# Reshaping a nanobody against a PknH-like domain

The nanobody covered a surface where strands, a neighbouring helix and the N-terminal loop come together on its target, a PknH-like extracellular domain-containing protein from Mycobacteriaceae. The patch mixed aliphatic side chains with polar ones such as glutamine, histidine and serine.

Target sequence: MGPVESQPLGGDVQPPHCTGAWGPGYRATYDGTGFTGMAIGVLAQGQAHRIAQSVLAFPDPAAAQRIYDKLIGDWNACQNTHAVFSFQGASTEIDIKTPRPIGDINTLMLVPTTSPVPGQQCERGMALRGNVIVDVRVCSPTVGSAGYSITRAIADKVR

Starting nanobody sequence: QVQLQESGGGLVQPGGSLRLSCAASGRSAIIFLDGWFRQAPGKGREFVASIVNIAPLTDYTDSVKGRFTISRDNAKNTMYLQMNNLKPEDTATYYCARLEMSFIGLRGYQEYHWGQGTQVTVSS

Folding the sequences together gives this model.
């Protein structure tokens, strides 16, 4: 069982400019960017593993590049920041770490400090392919470089 | 469609070992979770272990941690469950499963694909 999401997700991150660092597909991140298509899905097993995977299409590569550069800039501006995600009366606190590029894939580690899963860590991955942004978050106590690996696997299939 | 076929079950004494295999054929999504579930008579199907196909992310139910090891051979599209130090409470039908995203338009949802099951019996 996993959620079906064809529209940007709700919720807010404080500070607001850090919204894109928490997860893919959030309304505050992508509303107004001009994307022409979006697919988002979550694979989950138990409480420990969450794989949020998304692709966003833009009218042309220049549009996608501009938004991609903005989002990576936002990650850099939010590094080493404690943030709070709020949705429907619940909140999650997040330590945003330092972005790290690995080849043409940008990664970012997050620590959801209020998670009930001991040792939970999340790795973001983001990649640009033509007019498409690939945007991923993988959470697991043993996440390692899974955010990178999953982002690369999806990006290699996007032309 | 992906099809899954288990093998390797059998009768074993307590403390013994078995290795289950799950061979997959057909088309699959790029990213999926392979897993083992088990069902004892009169009980519900319970999660045992899982592994992501492209990253070494594994998970185990508490009662098998340290005794069972899940792995994949990506070249053979086959997943394994090495079961050591088996106990009578491990007796069950073991099912392999693949969990992947399916899409209807732009909406994604999780979809399980199941094997037929293989029997593991641990008795003295």
């Amino acid at each position: 069982m996993g959620p079906v999401e064809s529209q940007p997700l709700g919720g807010d991150v404080q500070p607001p400019h850090c919204t894109g660092a928490w997860g893919p597909g959030y309304r505050a991140t992508y509303d107004g960017t001009g994307f022409t298509g979006m697919a988002i899905g979550v694979l989950a097993q138990g409480q420990a593993h969450r794989i949020a995977q998304s692709v966003l299409a833009f009218p042309d590569p220049a549009a996608a590049q501009r938004i991609y550069d903005k989002l990576i800039g936002d990650w850099n501006a939010c590094q080493n920041t404690h943030a709070v995600f709020s949705f429907q009366g619940a909140s999650t606190e997040i330590d945003i770490k330092t972005p790290r590029p690995i080849g043409d894939i940008n990664t970012l580690m997050l620590v959801p400090t209020t998670s009930p899963v001991p040792g939970q860590q999340c790795e973001r991955g983001m990649a640009l392919r033509g007019n498409v942004i690939v945007d991923v978050r993988v959470c697991s106590p043993t996440v390692g470089s899974a955010g990178y690996s999953i982002t690369r696997a999806i990006a290699d299939k996007v032309r | 469609q992906v099809q899954l076929q288990e093998s390797g079950g059998g009768l074993v004494q307590p403390g013994g070992s078995l290795r289950l295999s799950c061979a997959a054929s057909g088309r699959s999504a790029i990213i999926f979770l392979d897993g083992w579930f088990r069902q004892a008579p009169g009980k519900g199907r319970e999660f045992v272990a899982s592994i992501v196909n492209i990253a070494p992310l594994t998970d185990y139910t508490d009662s098998v941690k340290g005794r069972f090891t899940i792995s994949r051979d990506n070249a053979k599209n086959t997943m394994y469950l090495q079961m050591n130090n088996l106990k009578p409470e491990d007796t069950a039908t073991y099912y392999c499963a693949r969990l992947e995203m399916s899409f209807i338009g732009l909406r994604g949802y999780q979809e399980y694909h199941w094997g037929q099951g293989t029997q593991v019996t641990v008795s003295s």

All structures and binding effects described here were computed, and only experiments could confirm them. Residues are numbered sequentially along each chain, without an antibody numbering scheme. Each candidate was made by editing the reference, meaning the best nanobody so far, and was compared with it.

## The CDR loops across the strands and helix

In this model, F103L/R107K appeared to leave the nanobody far worse at binding. In the reference's CDR3, F103 had grazed target A39 and I40, while R107 had rested against target S6. The candidate could not be placed reliably on the target. Both edits look conservative, but they removed an aromatic ring and a guanidinium group, either of which may have mattered.

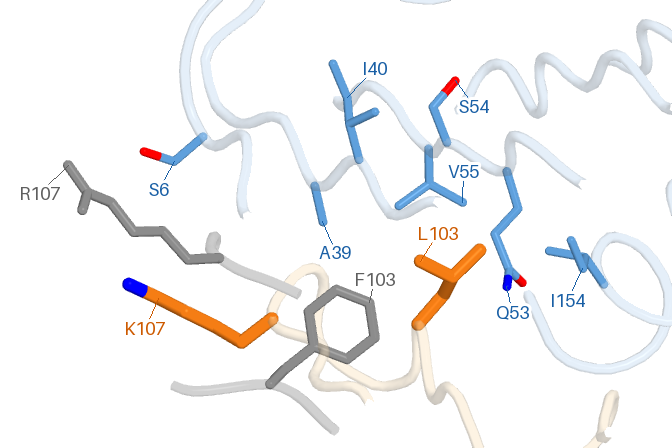
F103L/R107K is overlaid on the earlier design's pose near target S6, A39 and I40, with old side chains gray, new ones orange and target residues blue. In every panel, a dashed line is a polar contact in that particular model; the text counts only contacts that most of the models share.

The predicted effect of I30W/M101H was to reduce binding sharply. I30 in CDR1 had leaned on A153 and K157 of the target helix, and M101 in CDR3 had lain along target G41, V42 and L43. No dependable binding pose emerged. Tryptophan may have been too bulky for the helix site, or histidine too polar for the strand.

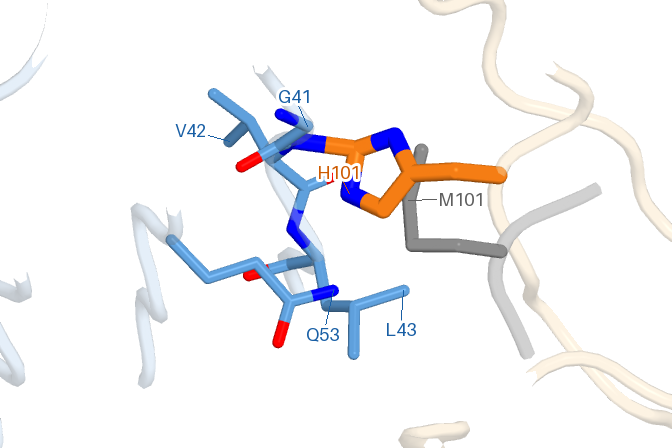
M101H is shown beside target G41, V42, L43 and Q53.

Checked in silico, V52L/L99F looked like a major downgrade. V52 in CDR2 had sat against target I51, and L99 in CDR3 had only brushed target L43, A44 and Q45. Both replacements were hydrophobic but larger, so crowding is a plausible cause, although the candidate's placement was too uncertain to show it.

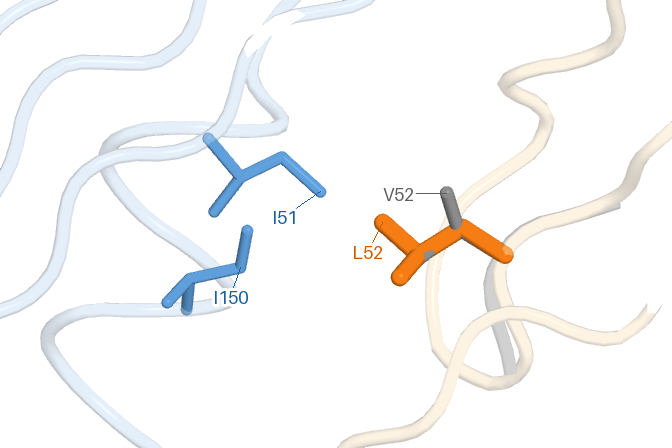
V52L is shown with target I51 and I150.

Once I54V/A55G was in the sequence, predicted affinity was higher, and this candidate became the reference. In CDR2, V54 kept the isoleucine's contacts with target S149 and I150 and added A153. G55 only skimmed target A146 and S149, whereas alanine had pressed on A146. The smaller pair may have let the loop settle better against the helix, but neither edit can be credited alone.

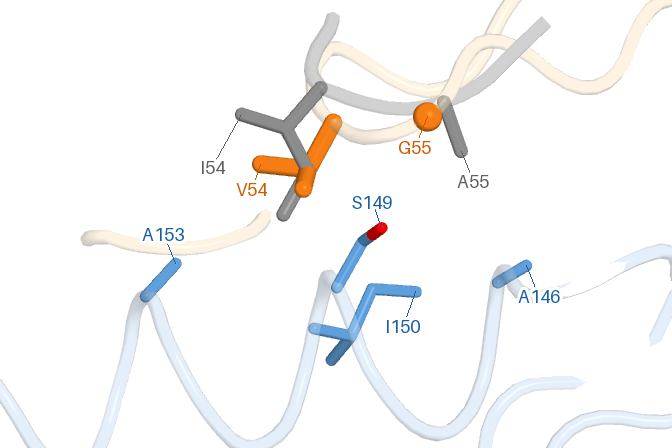
I54V/A55G is shown against target A146, S149, I150 and A153.

## Around target L43, A44 and Q45

L33T/S50K appeared to make the modelled nanobody a much poorer binder. L33 in CDR1 had contacted target Q45, and S50 in CDR2 had lightly touched Q45 and H49. With no trustworthy pose, the cause stayed open. Threonine offers less hydrophobic surface than leucine, and lysine may have been hard to fit where serine had been.

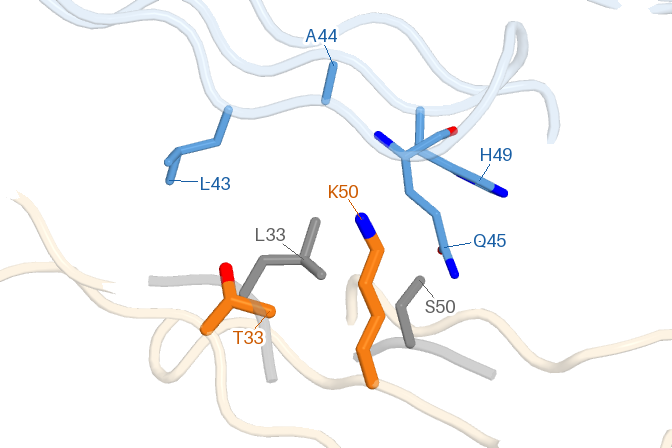
L33T/S50K is shown near target L43, A44, Q45 and H49.

What G55A/Q110K did to computed binding was reduce it greatly. Alanine regained its contact with target A146, but nanobody V54 lost target S149. In CDR3, Q110 had lain against target L43 and hydrogen-bonded to the A44 backbone, whereas lysine met target V4 instead. Nanobody Y112 also lost its hydrogen bond to target Q45. Disruption of this polar cluster may explain the drop, though the alanine could have contributed.

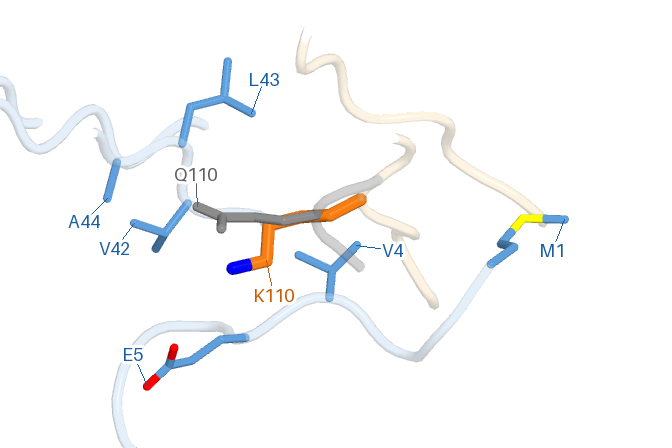
Q110K is shown with target V4, V42, L43 and A44.

## CDR3 along the strand, and the flanking contacts

In silico, L106G looked like an upgrade, and it was carried forward. Leucine had rested on target M38, while glycine formed a backbone-to-backbone hydrogen bond with target I40. As the only edit, it accounted for the gain. Replacing leucine may have let CDR3 lie more comfortably along the strand, showing how a side-chain contact can be worth giving up.

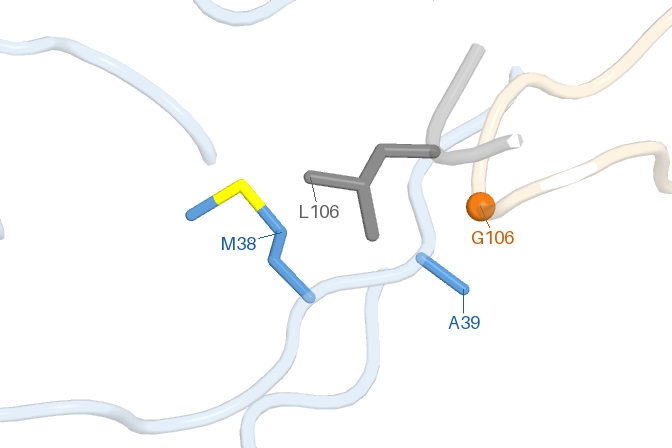
L106G is shown beside target M38 and A39.

With D59V/M101F in place, affinity was expected to be far lower. D59 in CDR2 had lain against target H49, and M101 had spanned target G41 to L43. The candidate found no convincing position. Valine removed a possible electrostatic partner for the histidine, and phenylalanine put a rigid ring where a flexible chain had been. Either could have been responsible.

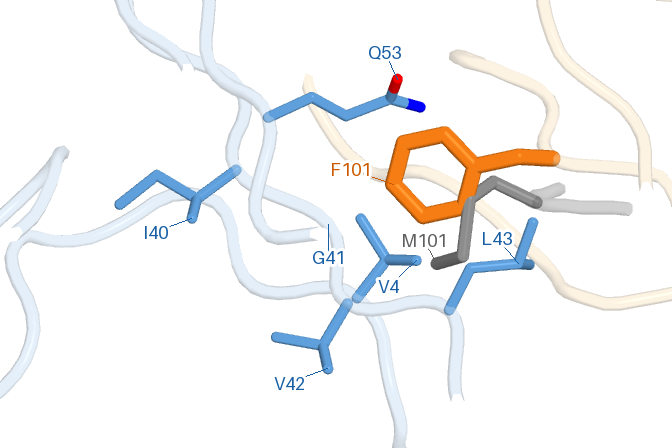
M101F is shown with target G41, V42, L43 and Q53.

In this model, E100L/Y109V seemed to leave binding no better or worse, so the reference stayed. Leucine at CDR3 position 100 brushed target L43 just as glutamate had. Y109 had touched target P3, and valine found no lasting partner. Both side chains therefore seemed peripheral to binding.

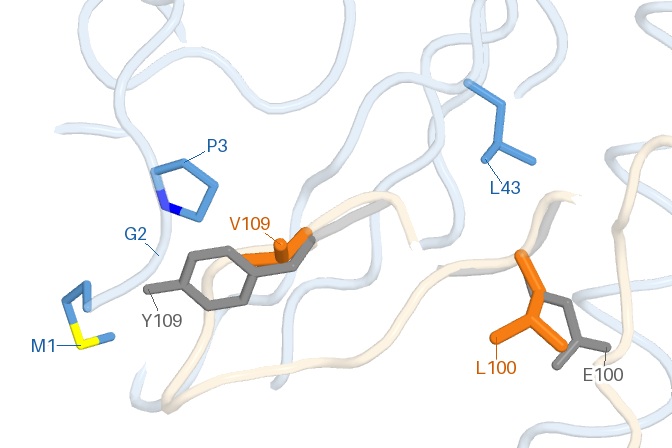
E100L/Y109V is shown near target M1, G2, P3 and L43.

M101P did essentially nothing to predicted binding and was not kept. Proline retained the contacts with target G41 and L43 but gave up V42. Nanobody L33 also lost target L43, and G106 lost its backbone bond to target I40. Proline's restraint on the loop may have offset these losses, or those contacts may have been worth little individually.

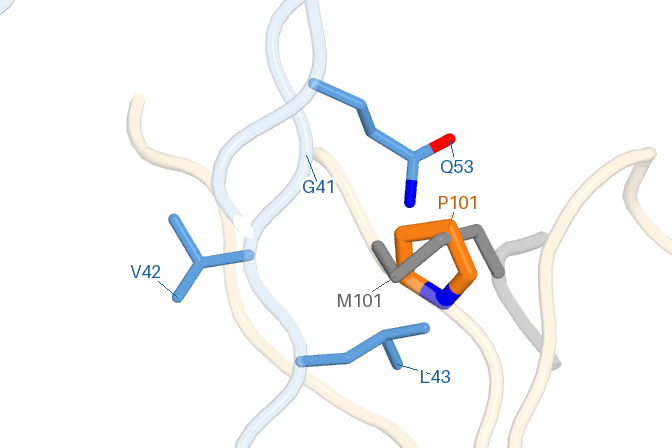
M101P is shown beside target G41, V42, L43 and Q53.

Evaluated computationally, I30L/D59M looked like a steep downgrade. I30 had contacted target A153, I154 and K157, but leucine missed A153. Methionine still reached target H49, without the aspartate's charge. Nanobody L33, V52 and G106 lost their respective links to target L43, I51 and I40. Such scattered losses suggest that a change of branching or charge shifted the wider interface.

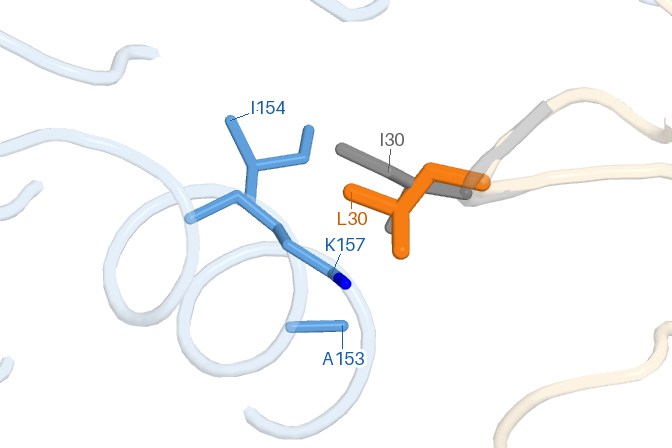
I30L is shown against target A153, I154 and K157.

Once G106Y/Y109F was introduced, predicted affinity was about unchanged, and the reference stood. Y106 kept the backbone bond to target I40 and added contact with M38, while F109 lost the tyrosine's contact with target P3. Position 106 thus had room for a large residue, which suggests that glycine's advantage over leucine involved loop shape more than size.

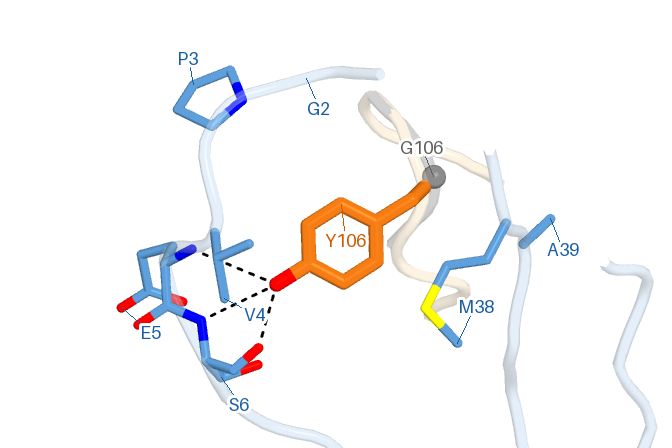
G106Y is shown with target M38, A39 and the stretch from G2 to S6.

## CDR2 around target H49

G55N/D59S appeared, in the model, to leave the nanobody far worse at binding. N55 turned the glycine's faint contact with target S149 into a hydrogen bond and also lay against A146. S59 still met target H49, and nanobody L57 gained target T142. These contacts do not explain the drop. Every candidate that replaced D59 fared badly, hinting that its carboxylate mattered, although each carried another edit.

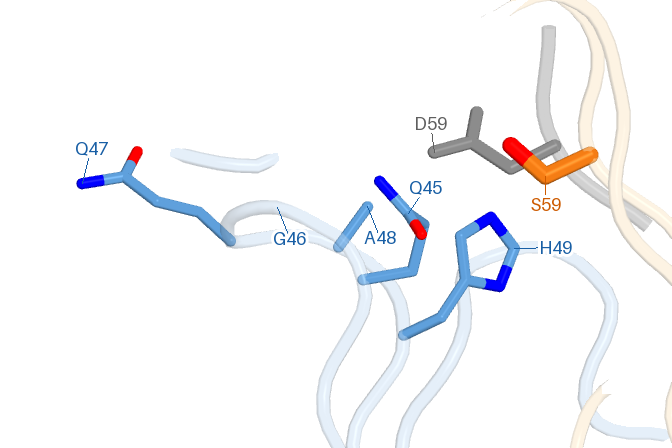
D59S is shown beside the target stretch from Q45 to H49.

The computed effect of S50D/Y109E on binding was essentially nil, and neither edit was kept. Where serine had just reached target Q45, aspartate hydrogen-bonded to Q45 and H49, and nanobody framework residue F37 also met Q45. However, E109 lost target P3, and G106 lost its bond to target I40. The gains and losses may have cancelled, or the new bonds may only have repaid the cost of stripping water from a carboxylate.

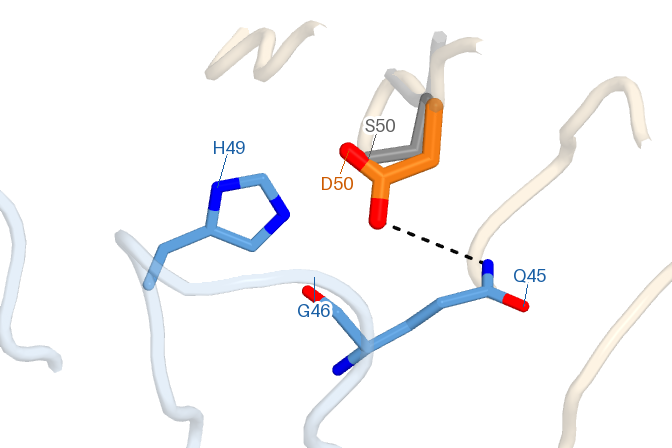
S50D is shown with target Q45, G46 and H49.

## CDR3 over target I40 to A44

Checked in silico, M101P/S102R looked like an upgrade, and it became the reference. Of the methionine's partners, P101 kept only target L43. Nanobody F103 gained target I40, while L33 and L99 lost their close contact with target L43. Because M101P alone had been neutral, S102R made the difference in this proline background. Yet neither serine nor arginine held a steady target contact, so the effect was probably indirect, perhaps through loop conformation.

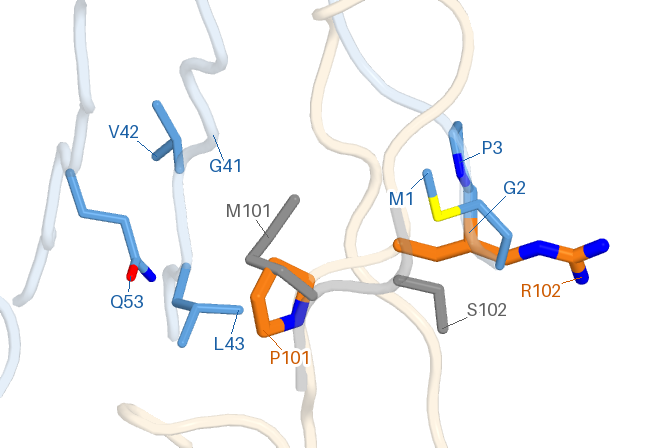
M101P/S102R is shown near target G41, V42, L43 and Q53.

With L99K/G108P in the sequence, affinity was predicted to be higher, and both edits were kept. L99 had only skimmed the strand, whereas K99 lay against target L43 and hydrogen-bonded to the A44 backbone. Lysine plausibly suits this spot because it combines a hydrocarbon stem with a hydrogen-bond donor at its tip. P108 gave up the glycine's backbone bond to target I40 and made no lasting contact, though it may have stiffened the loop.

Nanobody L33, S50 and T58 gained links to target L43, Q45 and H49, respectively, while P101, F103 and Y109 lost theirs to target L43, A39 and P3. Neither edit was tested alone, so the gain belongs to the pair.

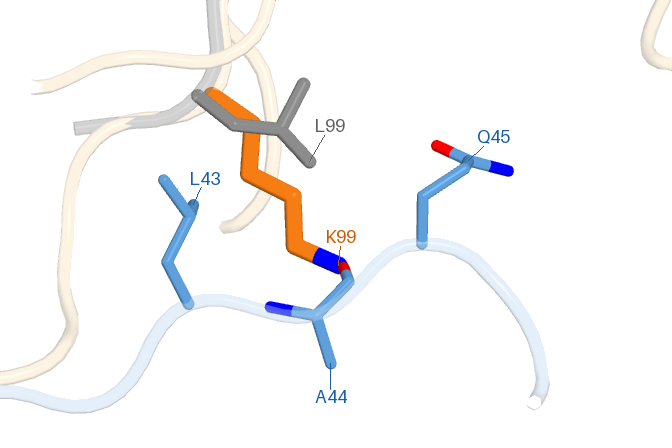
L99K is shown beside target L43, A44 and Q45.

## The whole interface

The best design overall carried I54V/A55G/L99K/M101P/S102R/L106G/G108P. It was predicted to bind far better than the starting nanobody, with a confidently modelled interface.

Final nanobody sequence: QVQLQESGGGLVQPGGSLRLSCAASGRSAIIFLDGWFRQAPGKGREFVASIVNVGPLTDYTDSVKGRFTISRDNAKNTMYLQMNNLKPEDTATYYCARKEPRFIGGRPYQEYHWGQGTQVTVSS

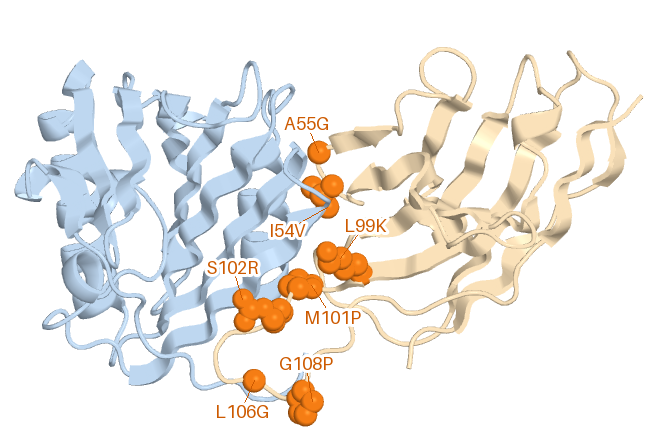
The whole final complex is shown with the target pale blue, the nanobody pale orange and the side chains that differ from the start as orange spheres.

On the target helix and nearby I51, the predictions favored branched aliphatic side chains at nanobody positions 30, 31, 52 and 54, with glycine at 55. Around target H49, they favored keeping the nanobody's hydrophobic L57, the backbone hydrogen bond from T58 and the acidic D59.

At target L43 to Q45, the favored arrangement combined nonpolar contact from nanobody L33, F47 and the stem of K99 with hydrogen bonds from K99 and Y112. Along target I40 to V42, it relied on a CDR3 shaped for backbone pairing. In the final model, nanobody R102 paired with target V42 and I104 with target I40, while the aromatic F103 lay against target M1, V4, I40 and G41. Nanobody positions 100 and 109 tolerated varied chemistry.

The predictions argued against replacing I30 or D59, placing an aromatic ring at 101, enlarging the hydrophobic residues at 52 and 99 together, or introducing F103L/R107K, L33T/S50K or G55A/Q110K. All of these cautions came from paired edits, so none convicts a single residue. Overall, the predictions favored a compact fit on the helix and a CDR3 that followed the strand, and extra contacts alone did not guarantee a gain.